Scientist: The target is a thioredoxin-dependent peroxiredoxin from Neoptera, or possibly one domain of it.

Its sequence is: MSQLQIQKTAPDFSGTAVIDGEFKEINPEMFRGKYLVLFFYPLDFTFVCPTEIIAFSDRVEEFRQINCEVIAASCDSHFSHLAWIKMPRKMGGLGDLHIPLLSDKSGRIARSYGIYNEETGVPFSRLCFPVCTTQGHYFIMYLGNNTQDD

The starting minibinder, 65 residues long, is: PLLRFEDDNGFVLTIPVDDDFSDYEEIRQAGENFLKNLKKAKTADEYVDAVLLFIKEFIEIVEKQ

The predicted pose of the binder on its target:
């Protein structure tokens, strides 16, 4: 078991993210040796979710100081993500973000982490902690719920 | 092996550990504290505080191996 788990990774989260206003591909290998918070939210352009995304973004340096990166994700397209980032915060937009905004348009990533709501067609608002391999061990951690409260 | 925590509201936290990981109780306690702190959080900053604290505790536990 222990040797088997050294190379085991979290479910894949490869995809197109908006980073510094540009579309860039990310994959789990880019985060090797780091801890990771993968934060899912239900839908772009709502007035309910942006405060949490903004708070993580504004405080991301606190995570980076402990070798941890933060990614936000939803099942919207990367075009929708970019449009929301370009919208000023006072208009309900995200404004400039300091964390990647990952597109899971197909729902593939959310389903593999067990946080896709098939009834609504969006992910639950939940935190996932994909594996960090700082010591050659893989740790997979995620928070899911039944989200009837969403 | 997976450590699994569930609170009264159906929130689930799952932590995979390898077989020779000796600090199951510390990870379990950190996970329970995290879920408690998430339940109490009323602002975005309190939510981020809870996450950051959990990551710090988690890192401390796993890197002392």
């Amino acid at each position: 078991m222990s040797q088997l788990q050294i190379q085991k990774t979290a479910p894949d989260f490869s995809g197109t993210a908006v980073i510094d206003g540009e579309f860039k591909e990310i994959n789990p290998e880019m985060f090797r040796g780091k801890y990771l918070v993968l934060f899912f939210y239900p839908l772009d352009f709502t007035f309910v979710c942006p405060t949490e995304i903004i708070a993580f973004s504004d405080r991301v340096e606190e995570f980076r100081q402990i070798n941890c990166e933060v990614i936000a994700a939803s099942c919207d397209s990367h075009f929708s993500h970019l449009a929301w980032i370009k919208m000023p915060r006072k208009m309900g937009g995200l404004g400039d973000l300091h964390i990647p905004l990952l597109s899971d348009k197909s729902g593939r990533i959310a389903r593999s982490y067990g946080i896709y709501n098939e009834e609504t067609g969006v992910p639950f608002s939940r935190l996932c902690f994909p594996v960090c391999t700082t010591q050659g061990h893989y740790f997979i951690m995620y928070l899911g719920n039944n989200t009837q409260d969403d | 092996p997976l450590l699994r925590f569930e609170d009264d509201n159906g929130f689930v936290l799952t932590i995979p550990v390898d077989d020779d990981f000796s600090d199951y109780e510390e990870i379990r306690q950190a996970g329970e504290n995290f879920l408690k702190n998430l339940k109490k959080a009323k602002t975005a900053d309190e939510y981020v505080d809870a996450v950051l604290l959990f990551i710090k505790e988690f890192i401390e536990i796993v890197e002392k191996q």

What is the site like?

Colleague: It has two parts. The binder's second strand pairs with a target strand around Met141 to Gly144. The binder's second helix covers a hydrophobic patch including the target's Val37, Phe56, Phe63 and Phe129, bordered by Glu52 and Arg59. All structures here, and all verdicts on whether binding improves, weakens or holds, are computed rather than measured. Each step is compared with the parent, the best design so far.

Scientist: What does L13F/D18E/F34Y/F54M do?

Colleague: The calculation disfavors it. The binder shifts, and its strand residue 13 and helix residue 54 both leave the target's Met141 for Ile140. In the binder's loop, Glu18 loses the hydrogen bond aspartate made to the target's His137, while Tyr34 remains peripheral. No single mutation can be blamed.

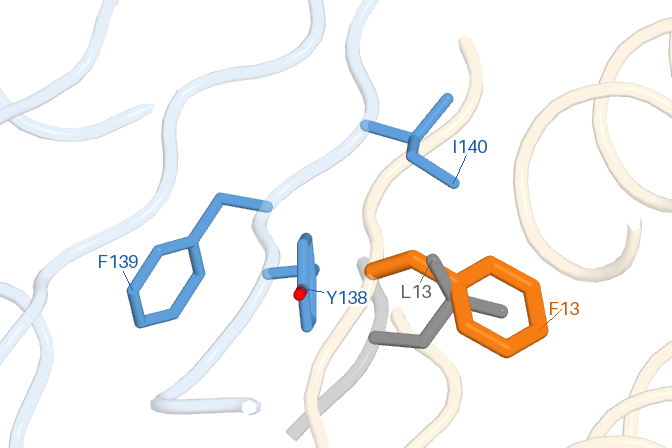
L13F near the target's Tyr138, Phe139 and Ile140, with the old binder laid onto the new pose, the old side chain gray, the new one orange and target residues blue. Only one of the repeated predictions is pictured each time, with dashes for its possible hydrogen bonds; only those that persist from model to model count as bonds in the text.

Scientist: And L13F/T14H/D20K/L35M?

Colleague: That comes out neutral. This time Phe13 rests against the target's Phe129, Met141 and Tyr142, so the larger ring can fit. His14 loses the backbone hydrogen bond to Tyr142, Met35 gives up the target's Leu143, and Lys20 makes no lasting contact. Gains and losses may cancel.

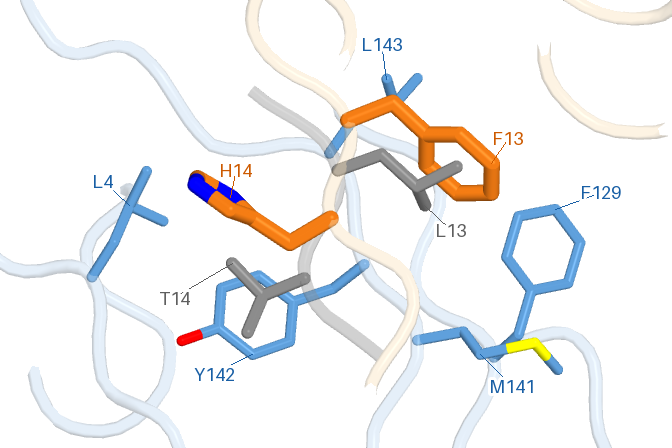
L13F/T14H with the target's Phe129, Met141, Tyr142 and Leu143.

Scientist: What about I15Y alone?

Colleague: Predicted binding is about the same. Isoleucine on the binder's strand lay against the target's Met141, whereas tyrosine only grazes Phe139. A new hydrogen bond from the binder's Arg4 to the target's Gln3 may compensate.

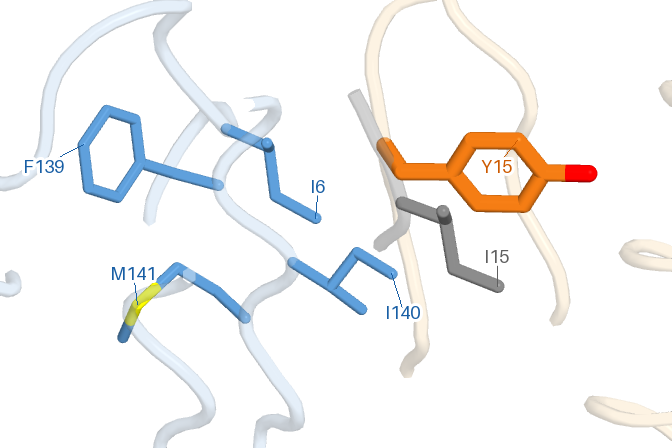
I15Y with the target's Phe139, Ile140 and Met141.

Scientist: How does P1M/F11D/P16L/D45K fare?

Colleague: The calculation has no preference. On the strand, Asp11 replaces a ring's contact with the target's Asn145 by hydrogen bonds to Tyr142 and the Asn145 backbone. Leu16, which has the amide hydrogen proline lacks, bonds to the backbone of the target's Phe139. On the helix, Lys45 forfeits the salt bridge to the target's Arg59 but keeps a backbone hydrogen bond. Residue 1 stays off the interface.

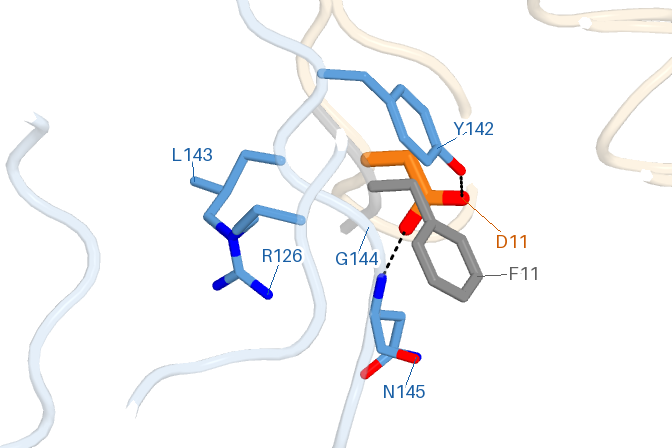
F11D with the target's Tyr142, Gly144 and Asn145.

Scientist: What happens with L38S/F54K/F58I/I59V?

Colleague: It is disfavored, and the pose moves. Ser38 loses a faint contact with the target's Leu143, and Lys54 abandons Met141. Ile58 reaches the target's Phe129 and Met141 but no longer Tyr35 or Phe139, and Val59 falls short of Ile66. All four shrink or remove a hydrophobic helix side chain, which probably loosens the packing.

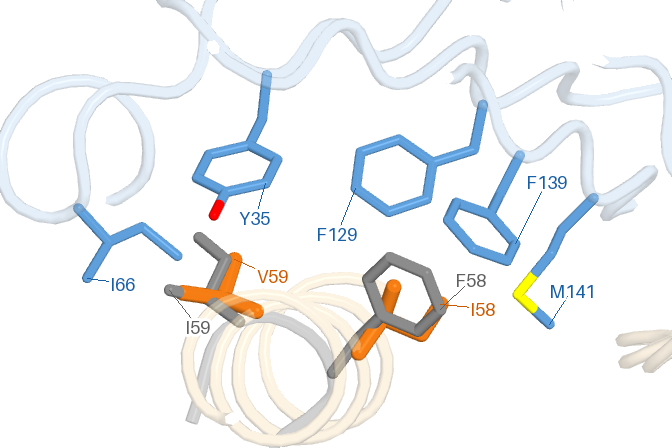
F58I/I59V with the target's Tyr35, Ile66, Phe129, Phe139 and Met141.

Scientist: Take P1G/T14E/P16D/Y47R.

Colleague: The result is level with the parent. Glu14 loses the backbone bond to the target's Tyr142, and Asp16 only brushes the strand that proline sat against. Arg47 exchanges aromatic contact with the target's Glu52 and Phe56 for a salt bridge to Glu52, perhaps offsetting those losses. Gly1 touches nothing.

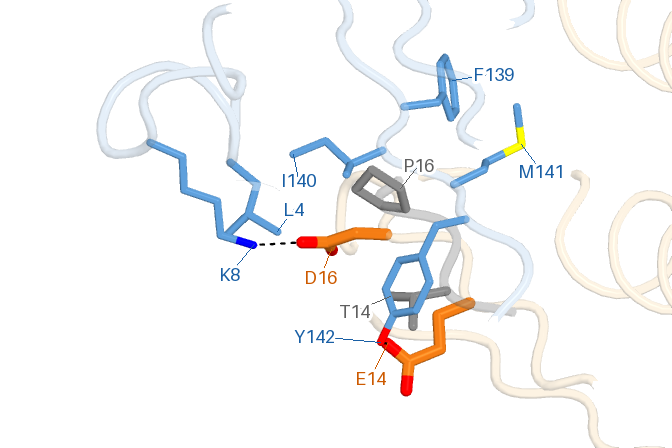
T14E/P16D with the target's Lys8 and its strand from Phe139 to Tyr142.

Scientist: And Y47K by itself?

Colleague: It is neither favored nor disfavored. Lysine also lets go of the target's Phe56 and pairs with Glu52. This helix position, at the rim of the patch, seems to accept either a ring or a positive charge.

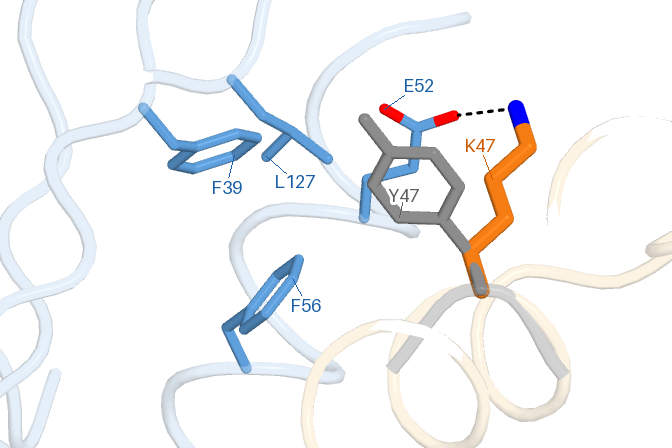
Y47K with the target's Glu52 and Phe56.

Scientist: What comes of V48Y/V51Y/F54V/K56F?

Colleague: The calculation strongly disfavors it, and no reliable binding arrangement emerges. In the parent, both valines nestle against the target's Phe56 and Phe63, Phe54 meets Met141, and Lys56 meets Ile66. Two tyrosines may simply be too large for the valines' space, but that is an inference from four simultaneous mutations.

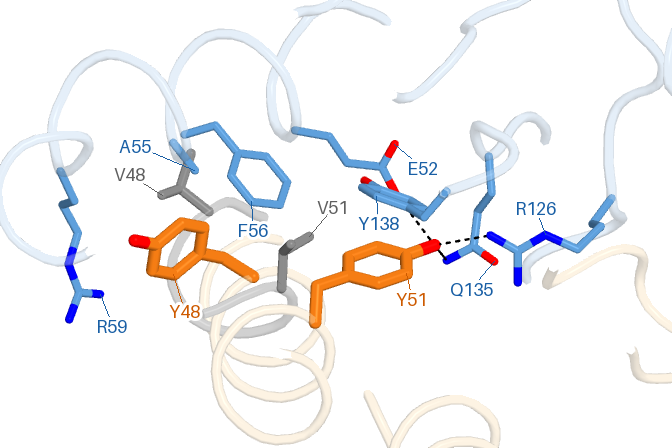
V48Y/V51Y with target residues including Ala55, Phe56 and Arg59.

Scientist: How about F11W/V12F/D45F/I55M?

Colleague: It makes little difference. Trp11 and Phe12 spread over the end of the target's strand around Gly144 and Asn145. Phe45 leans on the target's Arg59 in place of the salt bridge. Met55 keeps the target's Val37 and Phe129 but releases Ile66 and Cys68. Broader contact at the strand's end brings no net gain here.

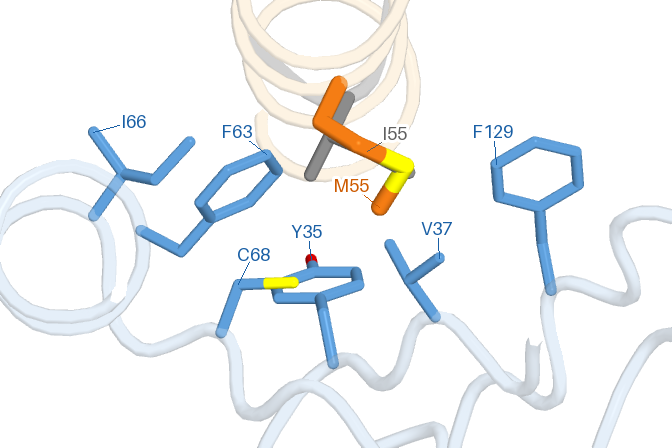
I55M with the target's Val37, Ile66, Cys68 and Phe129.

Scientist: Where does P1G/L38I/I55R/F58W land?

Colleague: It is disfavored by the calculation, and the binder is displaced. Arg55 finds a hydrogen bond to the backbone of the target's Val131, but brings charge among Val37, Ile66 and Cys68, which is plausibly costly. Of phenylalanine's three target partners, Tyr35, Phe139 and Met141, Trp58 retains only Phe139. Contacts at residues 1 and 38 hardly change.

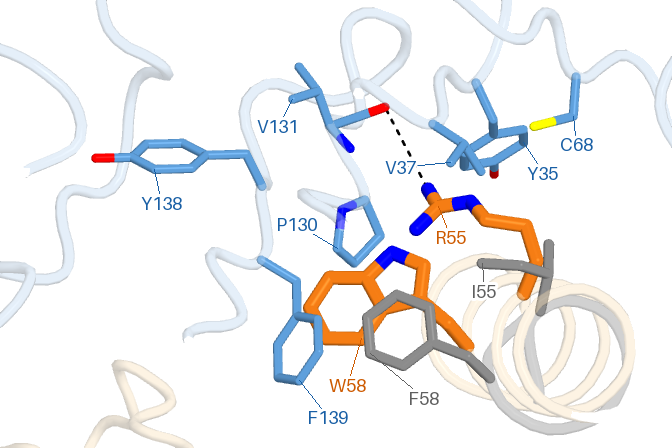
I55R/F58W with the target's Tyr35, Val37, Cys68, Val131 and Phe139.

Scientist: What does F11H do?

Colleague: Predicted binding holds steady. Histidine only skims the target's Leu143 to Asn145, where phenylalanine rested on Asn145. Together with the aspartate and tryptophan variants, this suggests a permissive position.

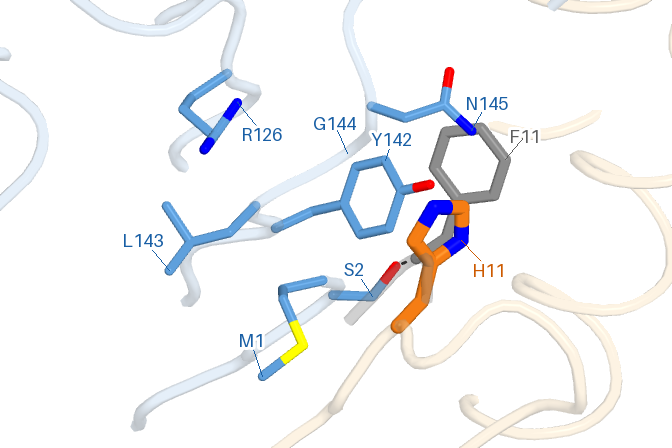
F11H with the target's Leu143, Gly144 and Asn145.

Scientist: And L38I alone?

Colleague: The calculation is indifferent. Leucine, on the binder's first helix, only just reached the target's Leu143, and isoleucine makes no stable contact. The swap preserves size and hydrophobicity, which may be enough.

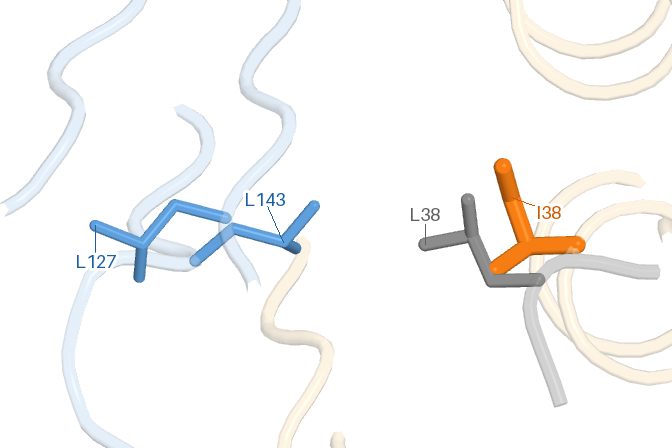
L38I with the target's Leu127 and Leu143.

Scientist: What about F11Y/P16E/D18P/I55M?

Colleague: The calculation favors it, so all four mutations enter the new parent. Tyr11 adds the target's Leu143 to its Asn145 contact, and Glu16 forms a salt bridge with the target's Lys8. Pro18 trades the His137 hydrogen bond for nonpolar contact with the target's Phe139, which the binder's Val17 now touches too. Met55 lies on the target's Tyr35 and Val37. The credit can't be divided, and I55M also appeared in a neutral step.

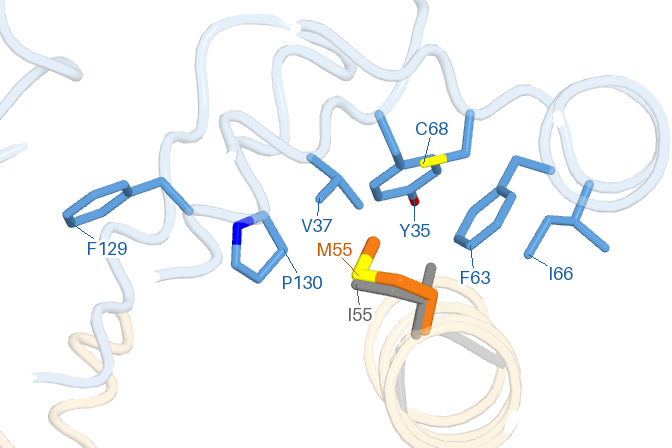
I55M with the target's Tyr35, Val37, Ile66 and Phe129.

Scientist: On that parent, what does T14M do?

Colleague: It is neutral and isn't kept. Met14 touches the target's Leu143, and the strand pairing slips by one residue: its backbone bonds to Met141 instead of Tyr142, and the binder's Val12 to Leu143 instead of Gly144. The calculation apparently accepts either alignment.

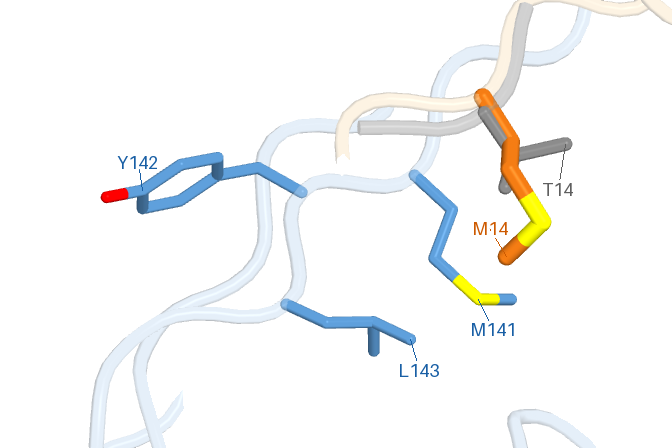
T14M with the target's Met141, Tyr142 and Leu143.

Scientist: And D49L?

Colleague: This mutation is favored and joins the parent. Aspartate on the second helix formed a salt bridge with the target's Arg59, and leucine packs against that arginine instead. Exposed ion pairs often contribute little, so covering arginine's nonpolar stem may be worth more. Leucine also suits a helix better, and new contacts appear at both ends of the binder's strand, so the cause may not be purely local.

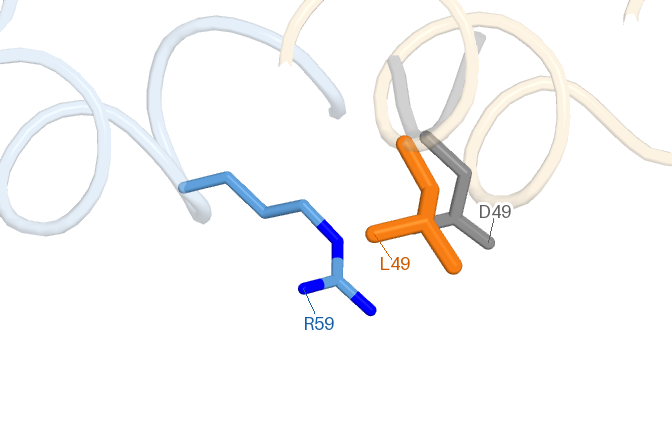
D49L with the target's Arg59.

Scientist: How does L38N fare?

Colleague: It is heavily disfavored. In this parent, Leu38 sits firmly against the target's Leu143, and asparagine loses that contact. The binder's Tyr47 also leaves Leu143, and its Phe21 leaves the target's His137. Isoleucine was tolerated in the earlier parent without touching Leu143, so that contact may not be the whole explanation. A polar residue could unsettle the binder's own packing, consistent with the disfavored step containing L38S.

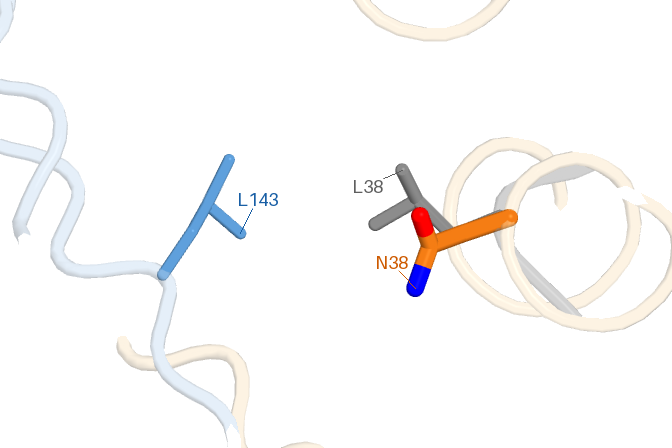
L38N with the target's Leu143.

Scientist: Which design comes out best overall?

Colleague: The one carrying F11Y/P16E/D18P/D49L/I55M. The calculation favors it by a wide margin over the start, and its interface is predicted with confidence.

Its sequence is: PLLRFEDDNGYVLTIEVPDDFSDYEEIRQAGENFLKNLKKAKTADEYVLAVLLFMKEFIEIVEKQ

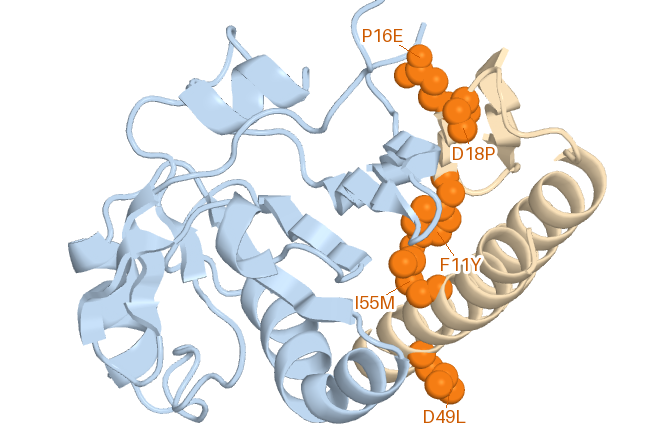
The whole final complex, with the target pale blue, the binder pale orange and side chains that differ from the start as orange spheres.

Scientist: So what does this target want from a binder?

Colleague: The predictions favor a paired strand beside a closely fitting hydrophobic helix. In the best design, the binder's residues 10, 12, 14 and 16 bond through their backbones to the target's Asn146, Gly144, Tyr142 and Ile140. Strand side chains are fairly forgiving, especially at 11, and Pro18 covers the target's Phe139.

On the second helix, the favored design has small valines at 48 and 51 against the target's Phe56 and Phe63, phenylalanines at 54 and 58 on Met141, and methionine at 55 and isoleucine at 59 by Tyr35. Leucine is preferred to aspartate at 49, beside the target's Arg59, while 47 takes tyrosine or a positive charge near Glu52. On the first helix, position 38 wants a hydrophobic side chain such as leucine.

The clearest thing to avoid is asparagine at 38, and probably other polar residues there. The predictions also argue against bulky rings at 48 and 51, charge at 54 or 55, and replacing Phe58, though those warnings all come from combined mutations.